# Side-chain replacements in a minibinder against an Enterococcus HTH cro/C1-type domain-containing protein

The starting design was a 93-residue minibinder, modelled with its first two helices lying against the target, an HTH cro/C1-type domain-containing protein from Enterococcus.

Target sequence: MLVINLNRLKAERIANDMSEADLAEKLGISASIIYKYENGSRRISVDTFCKIADVLGFDESNINIFFTTKRD

Starting design: SPEEEEEKEEEKLEKMMRFFFRVLLKIVATVEKKLPDLSDEQKEEVQDTIGDKAEELISLLFAANEEPDVDKIMEKIDKLIDREVKKARAENQ

Structure prediction before any mutation:
């Protein structure tokens, strides 16, 4: 099954020279929520994932790096 | 050759990931369009429920080597959204 690659999400945020607070501001949420997303303690909703991808400059052509497969 | 099979499987997986993201964008747009009266929390719940069902369906189709038509998938997704919308609106009554 497809899951969000949280390590890649964090890496791309950093590559965009954004702190957790910077990303949170763009999304209209608290920085503590970004921290929880990145450490896996809080699920990223479909709408929030799409917004994060847009903020980080990703679209259908290059979004695959944010997905990985869960293997048994 | 095993290397050719691995490359084909990786390419299929990448196509599935891109297709899935396209469907997610359409789910978000469809829920926003059909449900302006729902709370943000209700919209997220509908989107997440439908997103999980879409992932399952798309994964099965790609595993069967069936590259689906996005319009055909969205017809199924629209029906699922309508069902979830009716549930959400009944709760608002």
């Amino acid at each position: 099954m497809l899951v969000i690659n949280l390590n890649r999400l964090k890496a791309e945020r950093i590559a965009n020279d954004m702190s957790e607070a910077d990303l949170a501001e763009k999304l209209g949420i608290s920085a503590s929520i970004i921290y929880k997303y990145e450490n896996g303690s809080r699920r990223i909703s479909v709408d929030t994932f799409c917004k994060i991808a847009d903020v980080l400059g990703f679209d259908e052509s290059n979004i695959n790096i944010f997905f990985t497969t869960k293997r048994d | 050759s095993p290397e050719e099979e691995e490359e084909k499987e990786e390419e299929k997986l990448e196509k599935m990931m891109r297709f899935f993201f396209r469907v997610l964008l359409k789910i978000v747009a469809t829920v926003e369009k059909k449900l302006p009266d729902l709370s943000d929390e209700q919209k997220e719940e509908v989107q997440d429920t439908i997103g999980d069902k879409a992932e399952e369906l798309i994964s099965l189709l790609f595993a069967a080597n069936e590259e689906p038509d996005v319009d055909k998938i969205m017809e199924k997704i629209d029906k699922l959204i309508d069902r979830e919308v009716k549930k959400a609106r009944a709760e608002n009554q």

Binder helix 1 presented a largely hydrophobic face, running from L13 to V28, to a surface that included target L2, V46, F49, C50 and F67. Helix 2 supplied the acidic E44, D48, D52 and E55, which met the target's N-terminus and its R43–V46 segment.

All structures and outcomes here reflect computed predictions, not laboratory measurements. Each variant was built from and compared with the best design so far, called the working design. Residues belong to the binder unless identified as the target's.

## F21→K

F21→K presumably made the binder far inferior to the starting design in predicted binding. F21 had rested against target F49, C50, A53, D59, E60 and I63, whereas the variant could not be placed reliably. Burying a charge in this mostly nonpolar patch was the likely cost, and the replacement was dropped.

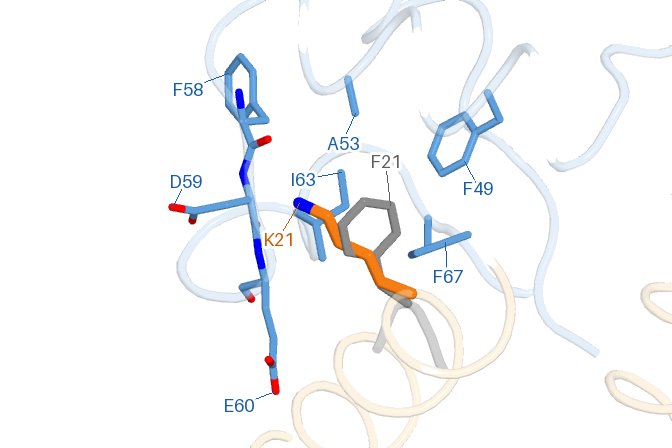
F21→K laid onto the earlier pose near target F49, I63 and F67, with the old side chain gray, the new one orange and target residues blue. Only one of the repeated predictions is pictured each time, with dashes for its possible hydrogen bonds; the text counts only contacts that most of the models share.

## F21→H and R22→H

The prediction for F21→H with R22→H was that binding fell sharply, and neither was kept. No dependable binding mode emerged. The pair put a more polar ring in place of F21 and removed the arginine that had formed a salt bridge with target E60. Either change could have been responsible.

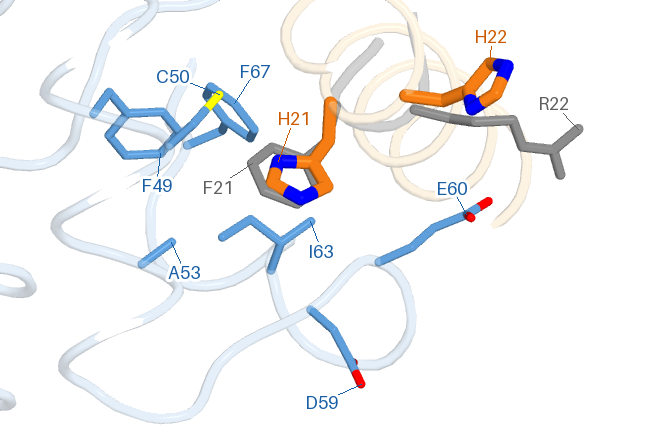
F21→H and R22→H superimposed on the earlier pose, near target F49, C50, E60 and I63.

## D52→P

Relative to the working design, D52→P greatly lowered predicted affinity and was discarded. D52 had formed a salt bridge with target R43, and the variant's position on the target was uncertain. Proline lacks both the charge and a backbone amide hydrogen, so it may also have distorted helix 2.

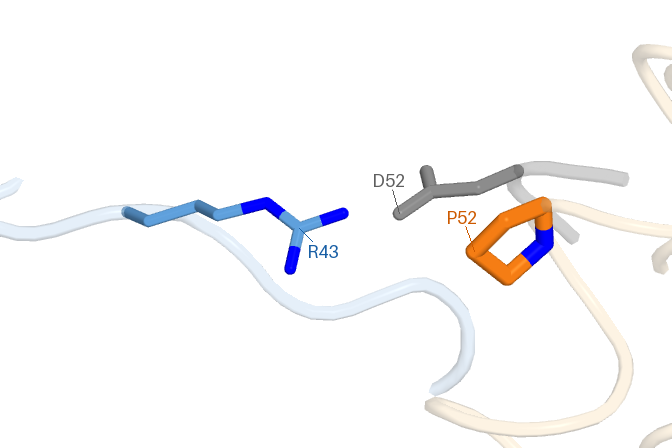
D52→P beside target R43.

## M17→K and F21→G

The variant carrying M17→K and F21→G was predicted to bind better, and it became the working design. K17 preserved methionine's contacts with target L2, N64 and F67 and added a hydrogen bond to the backbone of that phenylalanine. Lysine suits such a site because its hydrocarbon stem can pack while its tip donates hydrogen bonds.

G21 only grazed target I63 and F67, but its neighbours adjusted: L24 reached target F67, L25 reached target E60, R18 moved from target E60 to N64, and V28 left target D47. Removing the ring may have let the helix resettle without burying a polar group, although the two replacements were not assessed separately.

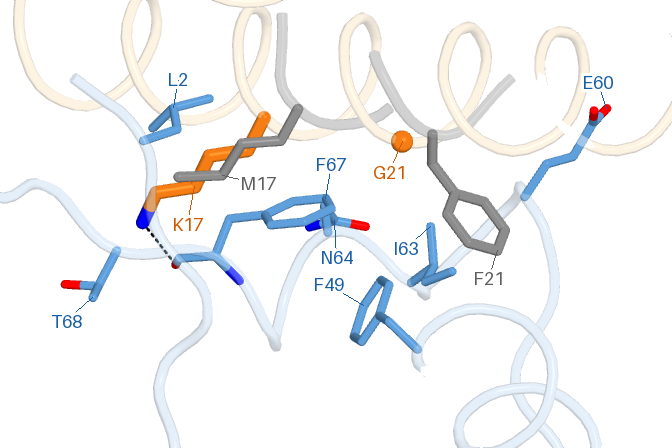
M17→K and F21→G with target L2, F49, I63, N64 and F67.

## D48→S

When D48→S was introduced, modelled binding was greatly weakened, so aspartate stayed. D48 had lain against target S45 and accepted a hydrogen bond from the backbone of target V46. The shorter, neutral serine scarcely reached either, and a new contact between Q47 and target D47 apparently did not compensate.

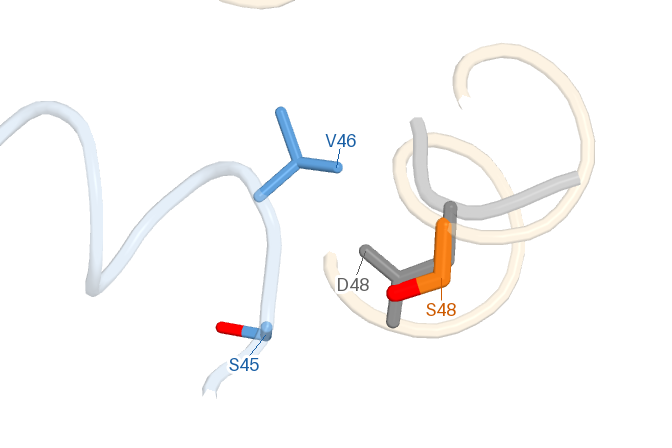
D48→S beside target S45 and V46.

## M16→R and L24→D

Together, M16→R and L24→D made the binder far inferior in predicted binding, and both were dropped. M16 had touched target L2, and L24 had covered target V46 and F67; the variant had no reliable placement. A carboxylate facing those hydrophobic side chains was a plausible cause, though the arginine may have contributed.

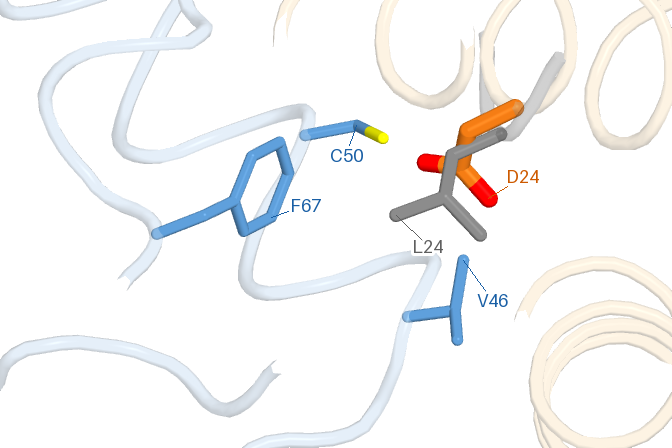
L24→D overlaid on the earlier pose, with target V46, C50 and F67.

## K17→Q and E44→D

For K17→Q with E44→D, computed binding was down, and the working design stood. Q17 retained the hydrogen bond to the backbone of target F67 but lost target L2. D44 lost glutamate's hydrogen bond to target S45 and sat near the like-charged target D47. L13 and L25 also separated from target T69 and I63, respectively. Reduced packing and charge repulsion could both have mattered.

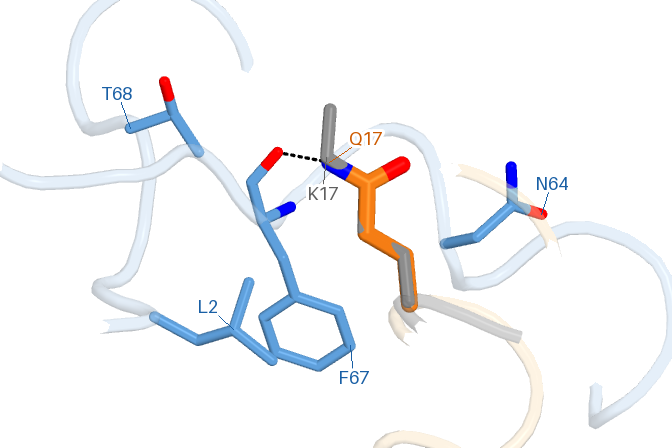
K17→Q among target L2, N64, F67 and T68.

## E44→K

E44→K raised the expected affinity and was carried forward. E44 had hydrogen-bonded to target S45, whereas K44 merely brushed target S45, D47 and T48. K17 also lost its contact with target N64. The contacts therefore did not explain the gain, which may have come from exchanging a negative charge for a positive one near target D47.

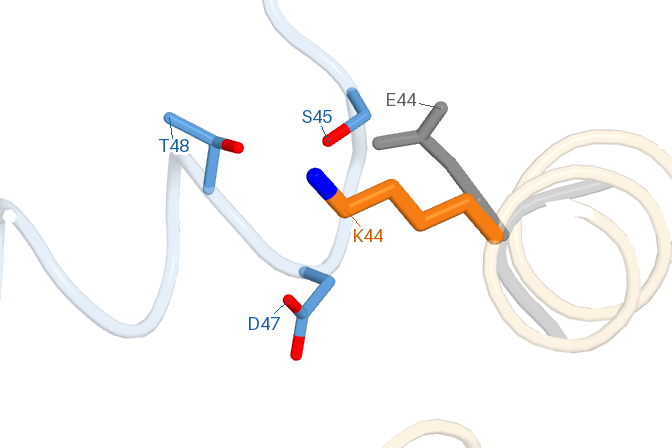
E44→K near target S45, D47 and T48.

## K17→M and Q47→H

Against the working design, the variant with K17→M and Q47→H was predicted to bind worse and was set aside. M17 still met target L2 and F67 but could not make lysine's backbone hydrogen bond. H47 pressed against target V46 and D47, which glutamine had hardly reached, and K44 gained a hydrogen bond to target S45 and a salt bridge with target D47. The loss at position 17 may have outweighed these additions, or histidine may itself have been unfavorable.

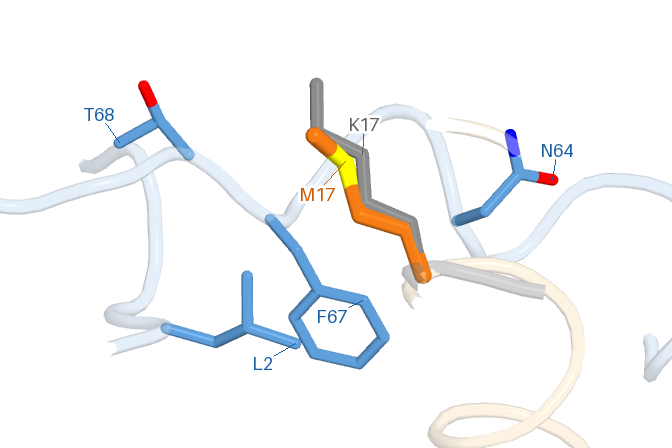
K17→M with target L2, N64, F67 and T68.

## L25→I and V28→I

Introducing L25→I and V28→I weakened predicted binding, and neither was retained. L25 had touched target C50, E60 and I63, but I25 kept only the glutamate. I28 added target D47 to valine's contacts with target V46 and C50, while R22 lost its salt bridge to target E60. Isoleucine branches closer to the backbone than leucine, which may have fitted position 25 less well.

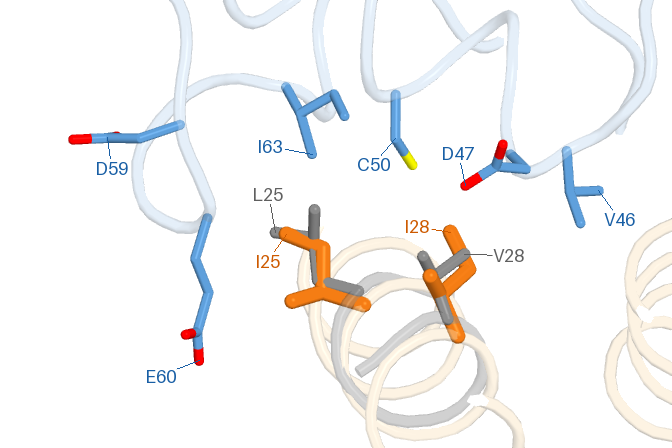
L25→I and V28→I facing target V46, D47, C50, E60 and I63.

## R18→K

R18→K left the binder on par with the working design in predicted binding. Both long, positively charged side chains lay against target N64, consistent with their being interchangeable here. R18 was retained.

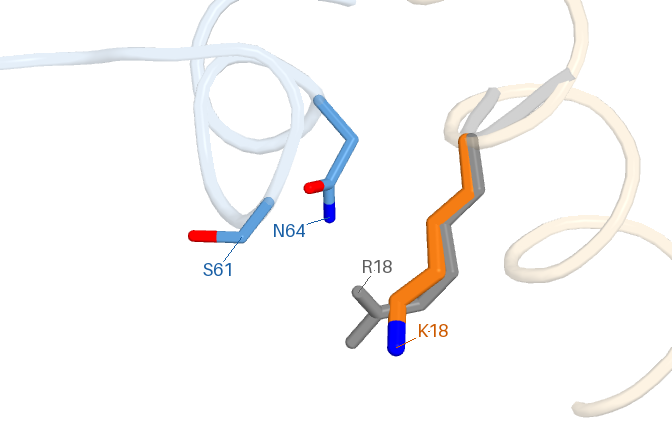
R18→K beside target S61 and N64.

## M16→Q

The prediction for M16→Q was that binding rose sharply, and this variant became the working design. Glutamine contacted target L2, as methionine had. Elsewhere, E14 gained a hydrogen bond to target N64, K17 regained that same residue, and K44 settled against target S45, while L25 lost target I63. A polar side chain of similar length may have favored a small shift in seating, but the local contact did not explain so large a gain.

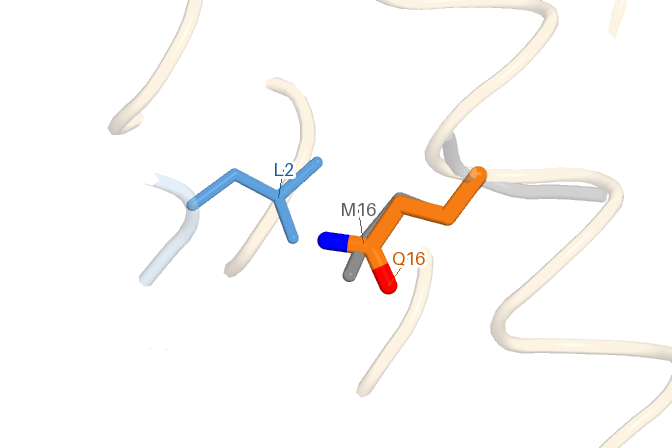
M16→Q next to target L2.

## L25→Q and S59→E

With L25→Q and S59→E, computed affinity was greatly lowered, and the pair was rejected. Q25 kept target E60 but lost target C50, while position 59 remained at the fringe of the target's N-terminus. Q16 lost target L2, L24 lost target F49, and the salt bridge from R22 to target E60 disappeared. This pattern suggested that L25 helped seat helix 1, although an effect of the added charge at 59 could not be excluded.

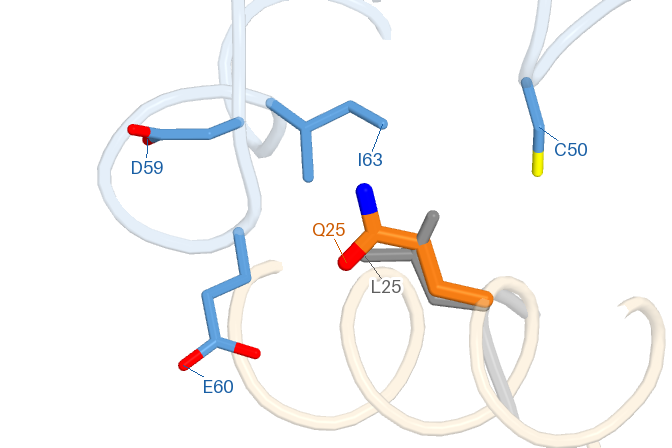
L25→Q with target C50, D59, E60 and I63.

## L24→I and E55→R

The variant combining L24→I and E55→R was modelled as binding worse and was not adopted. I24 exchanged target V46 for C50 while keeping target F49 and F67. R55 preserved the hydrogen bond to the backbone of target L2, but no longer packed against that residue and brought a positive charge near target R43. E14 and K17 both lost target N64. Altered packing, repulsion or both may have been responsible.

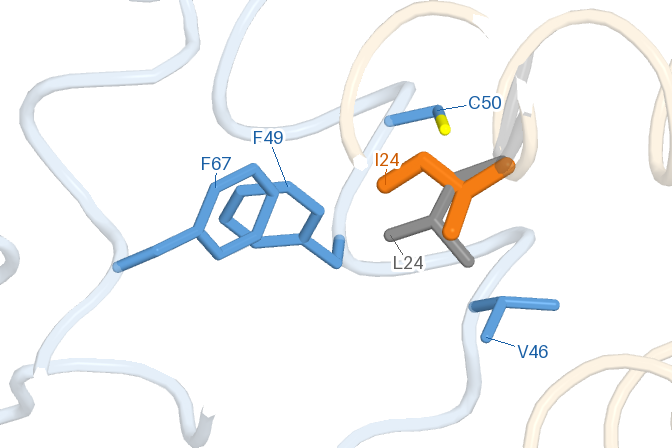
L24→I among target V46, F49, C50 and F67.

## E55→N and L61→I

When E55→N and L61→I were introduced, predicted binding improved, and both were kept. N55 maintained the contact with target M1 and the hydrogen bond to the backbone of target L2, though it gave up packing against the latter. S59 now rested on target M1. Position 61 made no consistent target contact before or after. A compact, neutral amide may have suited the target's N-terminus, but an indirect effect of I61 was also possible.

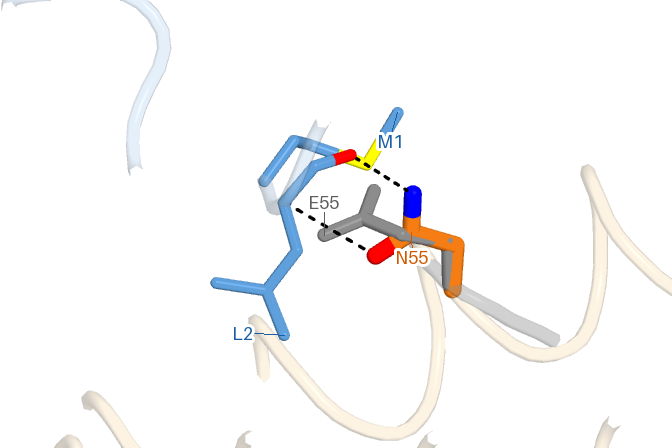
E55→N beside target M1 and L2.

## Q16→I and Q47→L

Q16→I with Q47→L made the binder inferior in expected binding, so both glutamines stayed. I16 still touched target L2, and L47 made fuller contact with target V46 and D47. N55 gained packing against target L2 and V28 shifted from target V46 to C50, but L13 lost target T69 and L25 lost target C50. The added hydrophobicity seemed to redistribute contacts without benefit, and neither replacement could be singled out.

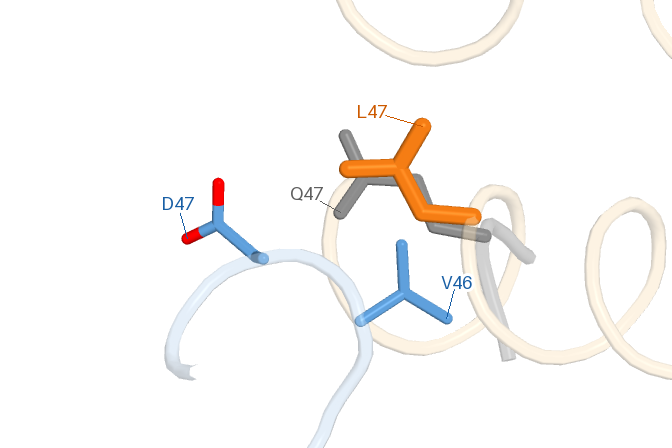
Q47→L against target V46 and D47.

## The final design

The best design overall carried M16→Q, M17→K, F21→G, E44→K, E55→N and L61→I. It was predicted to bind far better than the starting design, and its interface was modelled with confidence.

Final design: SPEEEEEKEEEKLEKQKRFFGRVLLKIVATVEKKLPDLSDEQKKEVQDTIGDKANELISLIFAANEEPDVDKIMEKIDKLIDREVKKARAENQ

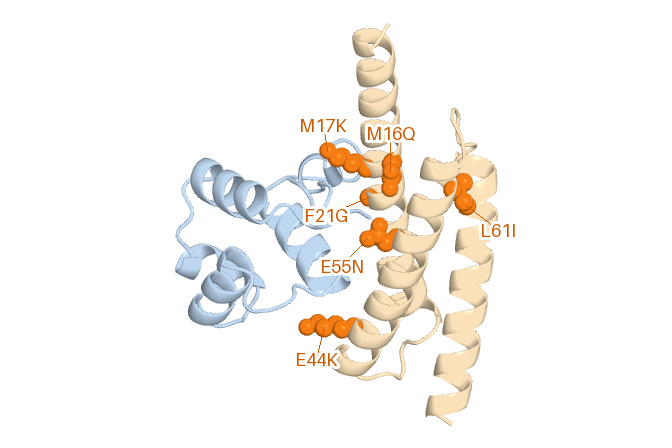
The final complex, with the target pale blue, the binder pale orange and side chains that differ from the start as orange spheres.

## What the target wants from a binder

On helix 1, the predictions favored a hydrophobic centre: F20 against target L2 and F67, L24 against target V46, F49 and F67, and L25 against target C50. Around it they favored long polar side chains, namely glutamine at 16 beside target L2, lysine at 17 bonding to the backbone of target F67, arginine or lysine at 18, and R22 paired with target E60. Position 21 needed no side chain, at least alongside K17.

On helix 2, they favored hydrogen bonds to exposed target backbone, from D48 to target V46 and from N55 to target L2. Complementary charges completed this face, with D52 at target R43 and lysine at 44 near target D47.

The clearest things to avoid were lysine at 21, serine at 48 and proline at 52. Evidence from paired replacements, and thus less certain, also weighed against histidines at 21 and 22, polar or β-branched residues at 24 and 25, histidine or leucine at 47, and like charges near target R43 or D47.